# Designing a minibinder against an Achromobacter DUF3077 protein

The target is a DUF3077 domain-containing protein from Achromobacter.

Target sequence: MPHHPLTQNPWSIDTDPEFGLVPLAHLHHIDRTRHAIDAIARLVGNSAFEPDATGSKPLDPWTIAALMGGVQSMCDYVGTLTEAMLEQARSTSTGTEMDRSLHHAASPIPS

Starting binder sequence: SDLKELLEKLEELKRSLQKLIKALEAALENMKKKGQSEEDIRKMERIIDAMTNEFMDKLSKIIKKLREAIKEEED

Structure prediction before any mutation:
Amino acid sequence: MPHHPLTQNPWSIDTDPEFGLVPLAHLHHIDRTRHAIDAIARLVGNSAFEPDATGSKPLDPWTIAALMGGVQSMCDYVGTLTEAMLEQARSTSTGTEMDRSLHHAASPIPS
Amino acid sequence: SDLKELLEKLEELKRSLQKLIKALEAALENMKKKGQSEEDIRKMERIIDAMTNEFMDKLSKIIKKLREAIKEEED
């Protein structure tokens, strides 16, 4: 498979285009995701390290699975925001839009 | 630049995921010590495997792509 990112970008063809947030807002969402994951890591670690000291039951595997499903969803969204920011940076370079028009007009051998 | 700040945030996120995976591994060891059911232990093993081999891999690939994009801006 060719490694030319300007012409081979199939994952962006049908993306949800309405990230109406400025890039600062995207960074804020990523940072909130990190804080949530840190809190979940503390919760899971405390359950494993000192379950009796907290006076509470250890987290059961079904609760942990639900929390990890939430982590997966948050990280998937972070991936979406990251790809949107990368695509925005490429569009600002403007080479892709002009390349599509010029490529068609610049073909020297139309039959 | 915005892409450099994004990279910093993603690397922080990766470190937080690594801490979570270590916490999950500690929880698994505690489950084994307490003799929890084989079904529950395998469920935890599958969760840890997915976090380690699918999520961390996806995040690492995105970080690599971002580093390459930043390097192109600087060159």

All structures and binding effects described here are predicted by computation rather than measured.

## Along the binder's first helix

The first mutant changes binder Leu17 to Ile and Lys34 to Leu. Predicted binding is essentially unchanged, so the starting design remains the incumbent, the best design so far. Leu17 rests against target Ile37 and Cys75, whereas Ile reaches only Ile37. Lys34 grazes target Pro51, and Leu finds no steady partner.

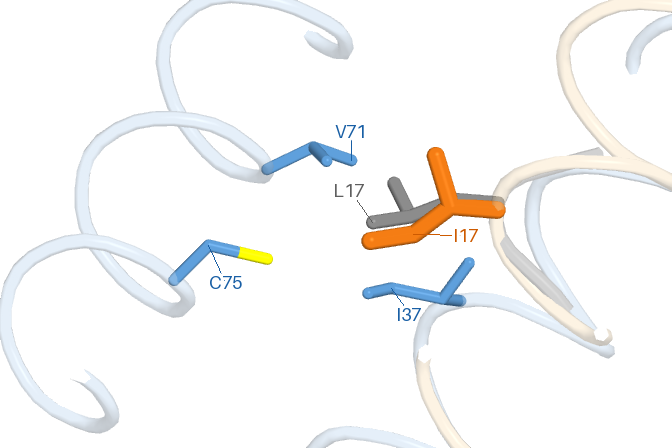
Binder Leu17 to Ile, with the old side chain in gray, the new one in orange, and target Ile37, Val71 and Cys75 in blue. Here and below, any dashes link polar atoms that lie close in one sampled model; the text goes by what most predictions agree on, which may be fewer bonds.

Mutating Ala27 to Tyr increases predicted affinity, and this mutant becomes the incumbent. Alanine scarcely reaches target Val44 and Ala48. Tyrosine packs against target Ser47, Ala48 and Ile64 and hydrogen-bonds to the backbone of Leu59. Its ring probably fills unused space while placing a polar group beside the target's loop.

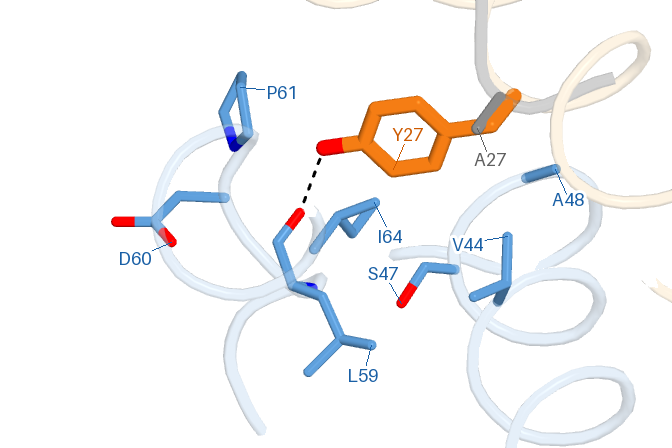
Ala27 to Tyr, among target Ser47, Ala48, Leu59 and Ile64.

Near the start of the helix, Glu5 to Lys leaves predicted binding about the same and is not kept. Glutamate lies against target Leu27, which lysine only brushes. Neither forms a salt bridge, which may explain why the charge can be reversed.

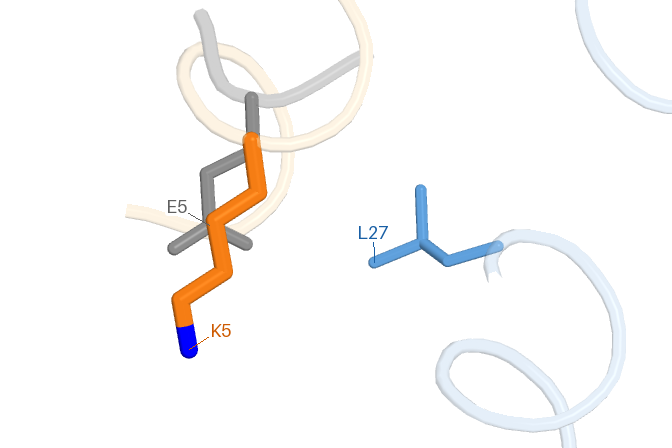
Glu5 to Lys, beside target Leu27.

Changing Glu5 to Ala also has no clear effect on predicted affinity, and the incumbent stays. Most of the contact with target Leu27 disappears, so this side chain appears to contribute little.

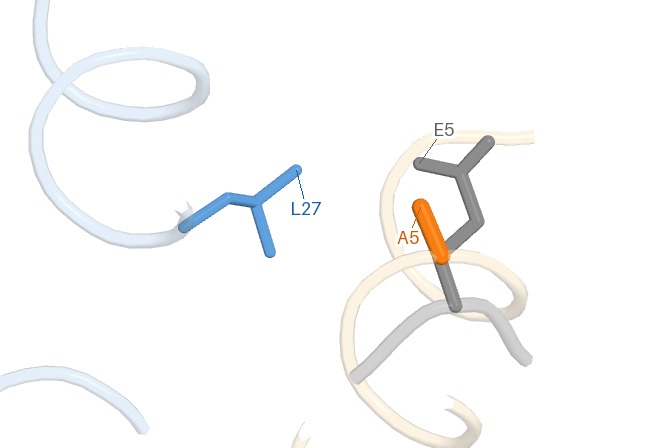
Glu5 to Ala, beside target Leu27.

Ser16 to Arg is predicted to destabilize the complex severely. Serine sits midway along the helix, touching target Ile37 and hydrogen-bonding to Asp38. The mutant cannot be placed reliably on the target, so its contacts are unknown. Arginine could in principle pair with aspartate, but it is probably too long for this site.

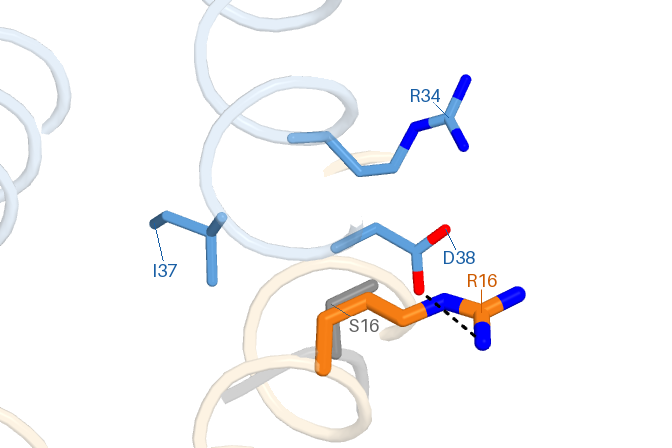
Ser16 to Arg, with target Arg34, Ile37 and Asp38.

## Charged flanks and the hydrophobic core

On the second helix, Lys65 to Arg leaves predicted binding much as it was and is not adopted. Both residues form a salt bridge with target Glu83. Arginine gives up packing against target Leu86 and approaches the like-charged Arg90, with no evident net cost.

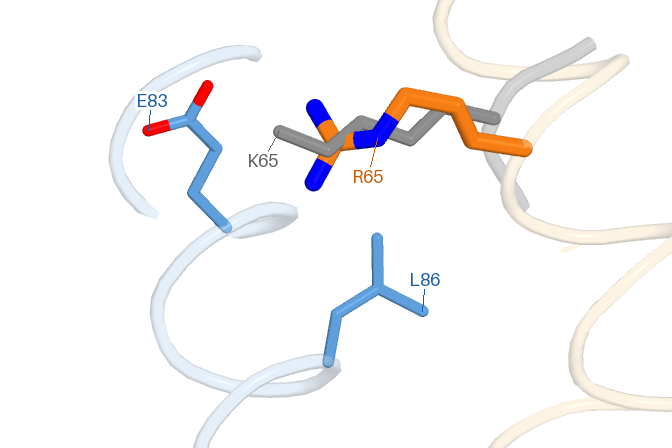
Lys65 to Arg, near target Glu83 and Leu86.

The next mutant combines Leu10 to Phe, Glu12 to Arg and Leu20 to Val, all on the first helix. Predicted affinity decreases sharply, and no dependable pose emerges. In the incumbent, Leu10 contacts target Ile30, Glu12 pairs with target Arg34 despite lying near Asp31, and Leu20 nestles among target Ile37, Ile40, Ala41, Met68 and Val71. Valine may underfill that pocket, arginine may repel Arg34, and phenylalanine may crowd its site, but the effects cannot be separated.

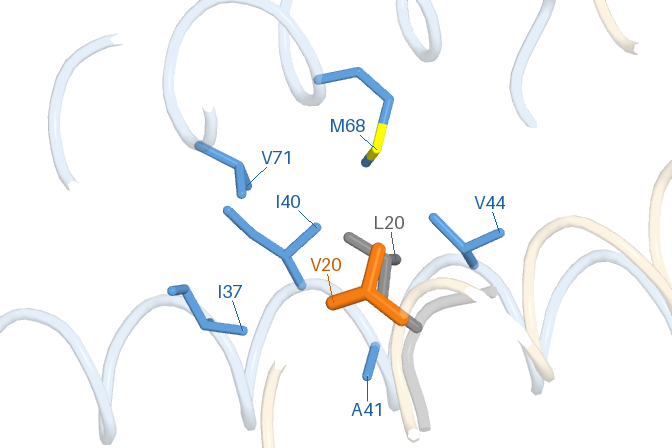
Leu20 to Val, surrounded by target Ile37, Ile40, Ala41, Val44, Met68 and Val71.

With Lys19 to Glu, predicted binding is reduced. This first-helix lysine lightly touches target Asp38 and Ala41, while glutamate only skims Ala41. Binder Ser16 and Asp40 also lose their packing against target Ile37 and Pro61, respectively. Replacing a positive charge with a negative one near Asp38 is a plausible cause.

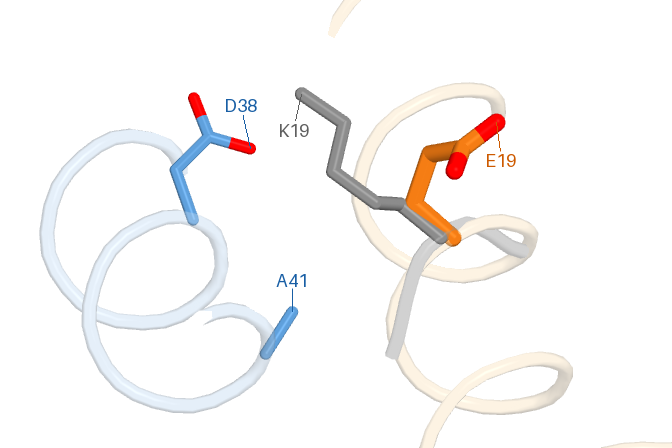
Lys19 to Glu, near target Asp38 and Ala41.

## Around target Ala48 and Phe49

Ala26 to Phe, late in the first helix, decreases predicted affinity. Either side chain packs against target Phe49, so the ring gains no new partner, and binder Asp40 loses contact with target Pro61. That loss also occurs in neutral mutants, so the contacts leave this result unexplained.

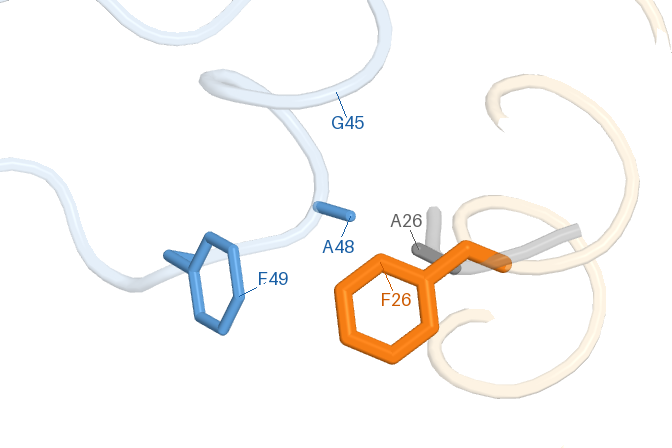
Ala26 to Phe, with target Gly45, Ala48 and Phe49.

Together, Leu10 to Phe, Lys19 to Asn and Asn30 to Tyr are predicted to destabilize the complex greatly. Phe10 reaches beyond target Ile30 to Val78 and Thr82, and Asn19 loses the faint contact with target Asp38. Tyr30 lies against target Ala48, Pro51 and Pro58, where asparagine only grazes Ser47 and Ala48. Meanwhile, binder Leu13 loses target Val78, and binder Leu3 loses target Ala89. The larger side chains may make their contacts at the expense of a better existing fit.

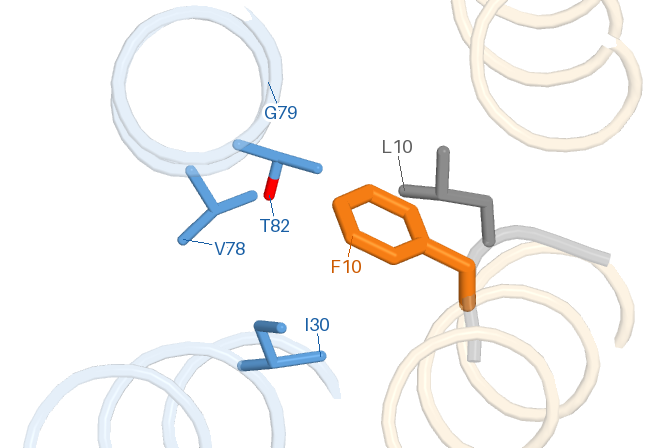
Leu10 to Phe, with target Ile30, Val78, Gly79 and Thr82.

Another mutant carries Glu5 to Leu, Ala26 to Ile and Tyr27 to Glu. Predicted binding is strongly reduced. Leu5 still meets target Leu27, and Ile26 touches target Ala48 as well as Phe49. Glu27 keeps target Ile64 but loses tyrosine's other packing and its backbone hydrogen bond. Given the earlier gain from Tyr27 alone, its removal probably contributes.

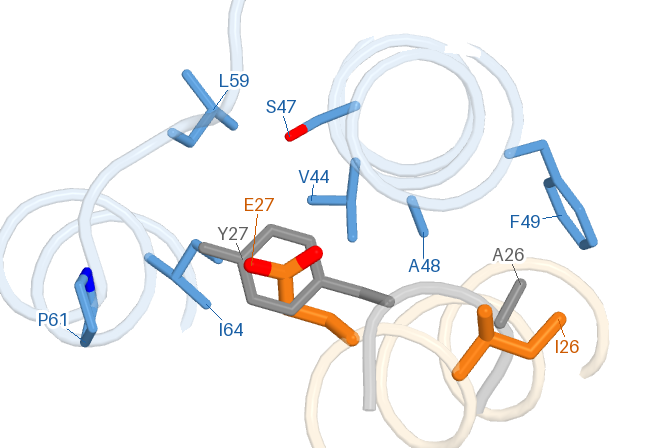
Tyr27 to Glu and Ala26 to Ile, near target Ser47, Ala48, Phe49, Leu59 and Ile64.

Pairing Asn30 to Glu with Asp40 to Pro brings a large decrease in predicted affinity. The contacts offer little explanation: Glu30 settles more closely against target Ala48, and Pro40 meets target Pro61 just as aspartate does. Proline lacks a backbone amide hydrogen and might disturb the second helix, although neither mutation is tested alone.

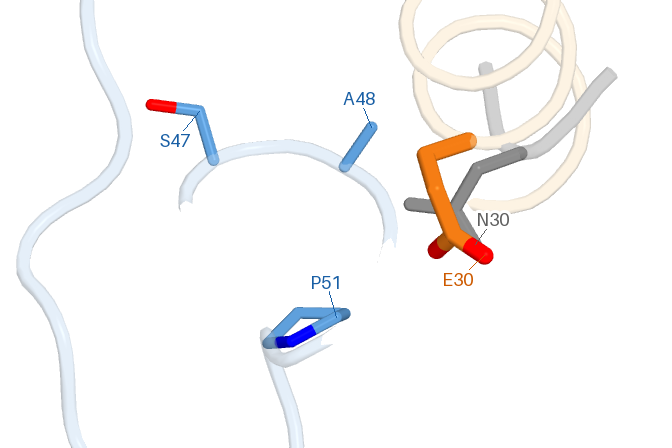
Asn30 to Glu, beside target Ser47, Ala48 and Pro51.

Lys19 to Arg, Tyr27 to Gln and Ala69 to Val jointly reduce predicted binding. Light contacts become a salt bridge from Arg19 to target Asp38 and packing between second-helix Val69 and target Leu86. Gln27 hydrogen-bonds to the target backbone at Ala48 and Leu59 and still contacts Ile64, but loses Ser47. Binder Ser16 and Leu24 also lose some packing. One possible reading is that the added polar bonds cannot replace the aromatic ring.

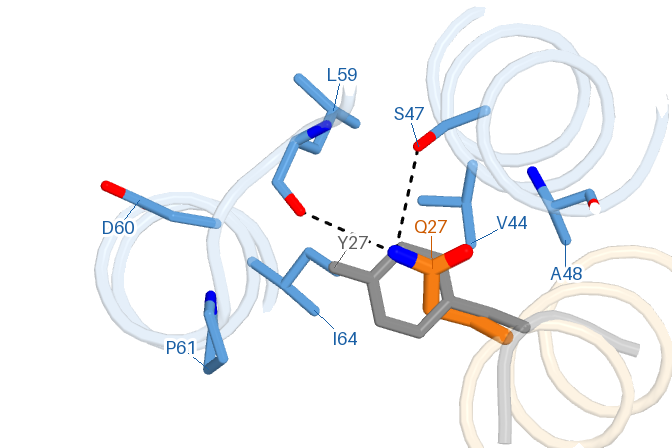
Tyr27 to Gln, among target Ser47, Ala48, Leu59 and Ile64.

## The binder's N-terminal region and second helix

The combination of Leu3 to Phe, Lys9 to Arg and Lys43 to Leu is predicted to stabilize the complex, and all three join Tyr27 in the incumbent. Leu3 packs only against target Ala89, whereas Phe3 also reaches Leu21, Val22 and Leu86, a hydrophobic patch suited to a broad ring. Arg9 keeps the salt bridge to target Asp31 and adds contact with Ile30. On the second helix, position 43 trades target Trp62 for Pro61. Binder Leu6 and Leu66 give up some contacts, and the net gain belongs to the set as a whole.

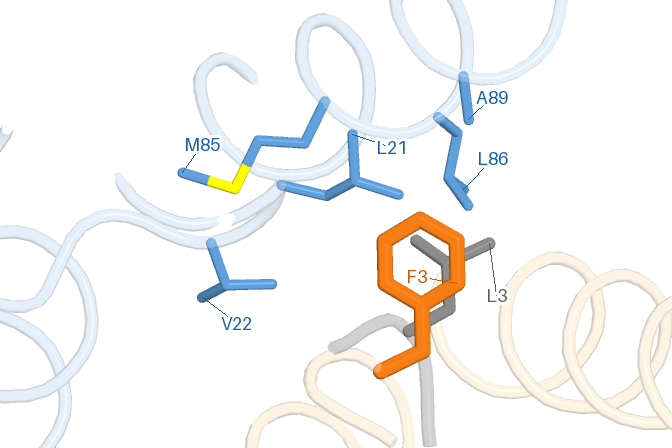
Leu3 to Phe, with target Leu21, Val22, Met85, Leu86 and Ala89.

With Ser1 to Pro and Phe55 to Gln, predicted binding is improved, and both mutations are carried forward. Ser1 has no stable partner, while proline rests against target Leu24 and Leu27, at a position where it interrupts no helix. On the second helix, Phe55 contacts target Gln72. Glutamine retains that contact, adds target Cys75 and hydrogen-bonds to Asp76, suggesting that an amide suits this partly polar surface. Either mutation, or both, could supply the gain.

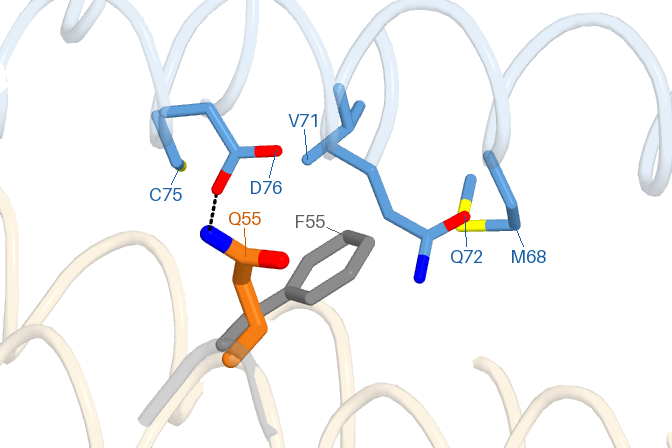
Phe55 to Gln, with target Met68, Val71, Gln72, Cys75 and Asp76.

A mutant with Leu10 to Asp, Leu43 to Thr and Leu66 to Ile shows a steep decrease in predicted affinity. Asp10 only skims target Ile30 and Thr82, where leucine packs against Ile30. Thr43 lets go of target Pro61 and Ala65, and Ile66 loses a marginal contact with target Leu86. Lost hydrophobic packing and a charge in nonpolar surroundings are likely contributors.

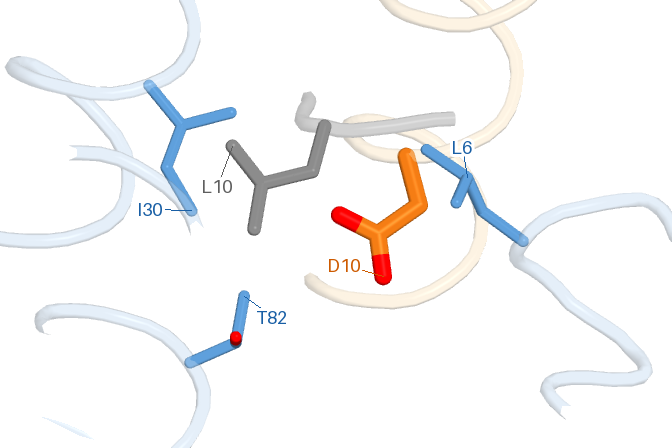
Leu10 to Asp, with the old binder laid onto the new pose and target Leu6, Ile30 and Thr82 drawn.

## The interface as a whole

The best design carries Ser1 to Pro, Leu3 to Phe, Lys9 to Arg, Ala27 to Tyr, Lys43 to Leu and Phe55 to Gln. Its predicted binding is greatly improved over the start, and its interface is modelled with confidence.

Final binder sequence: PDFKELLERLEELKRSLQKLIKALEAYLENMKKKGQSEEDIRLMERIIDAMTNEQMDKLSKIIKKLREAIKEEED

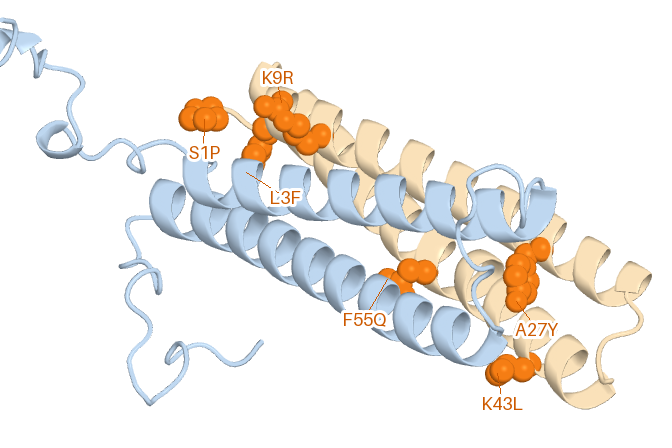
The final complex, with the target in pale blue, the binder in pale orange, and side chains that differ from the start as orange spheres.

The predictions favor a hydrophobic binder face, with Leu10, Leu13, Leu20, Leu24, Ile47 and Met51 covering the target's helices around Ile30, Ile37, Met68 and Val78. They also favor tyrosine at binder position 27, the only gain traced to a single mutation, which combines ring packing with a hydrogen bond to the target backbone. Support for nonpolar Pro1, Phe3 and Leu43, and for an amide at position 55 facing target Asp76, comes only from combined mutations.

Along the flanks, the favored design places positive residues at 9, 58 and 65 opposite target Asp31, Asp76 and Glu83, glutamate at 12 opposite target Arg34, and a small polar residue at 16. Position 5 tolerates lysine or alanine.

The predictions argue against arginine at binder position 16, glutamate at 19 and phenylalanine at 26. Less directly, they discourage replacing Leu10 or Tyr27, shrinking Leu20, or putting proline at 40. Extra contacts alone do not ensure higher predicted affinity: the favored side chains match both the space and the polarity of their sites.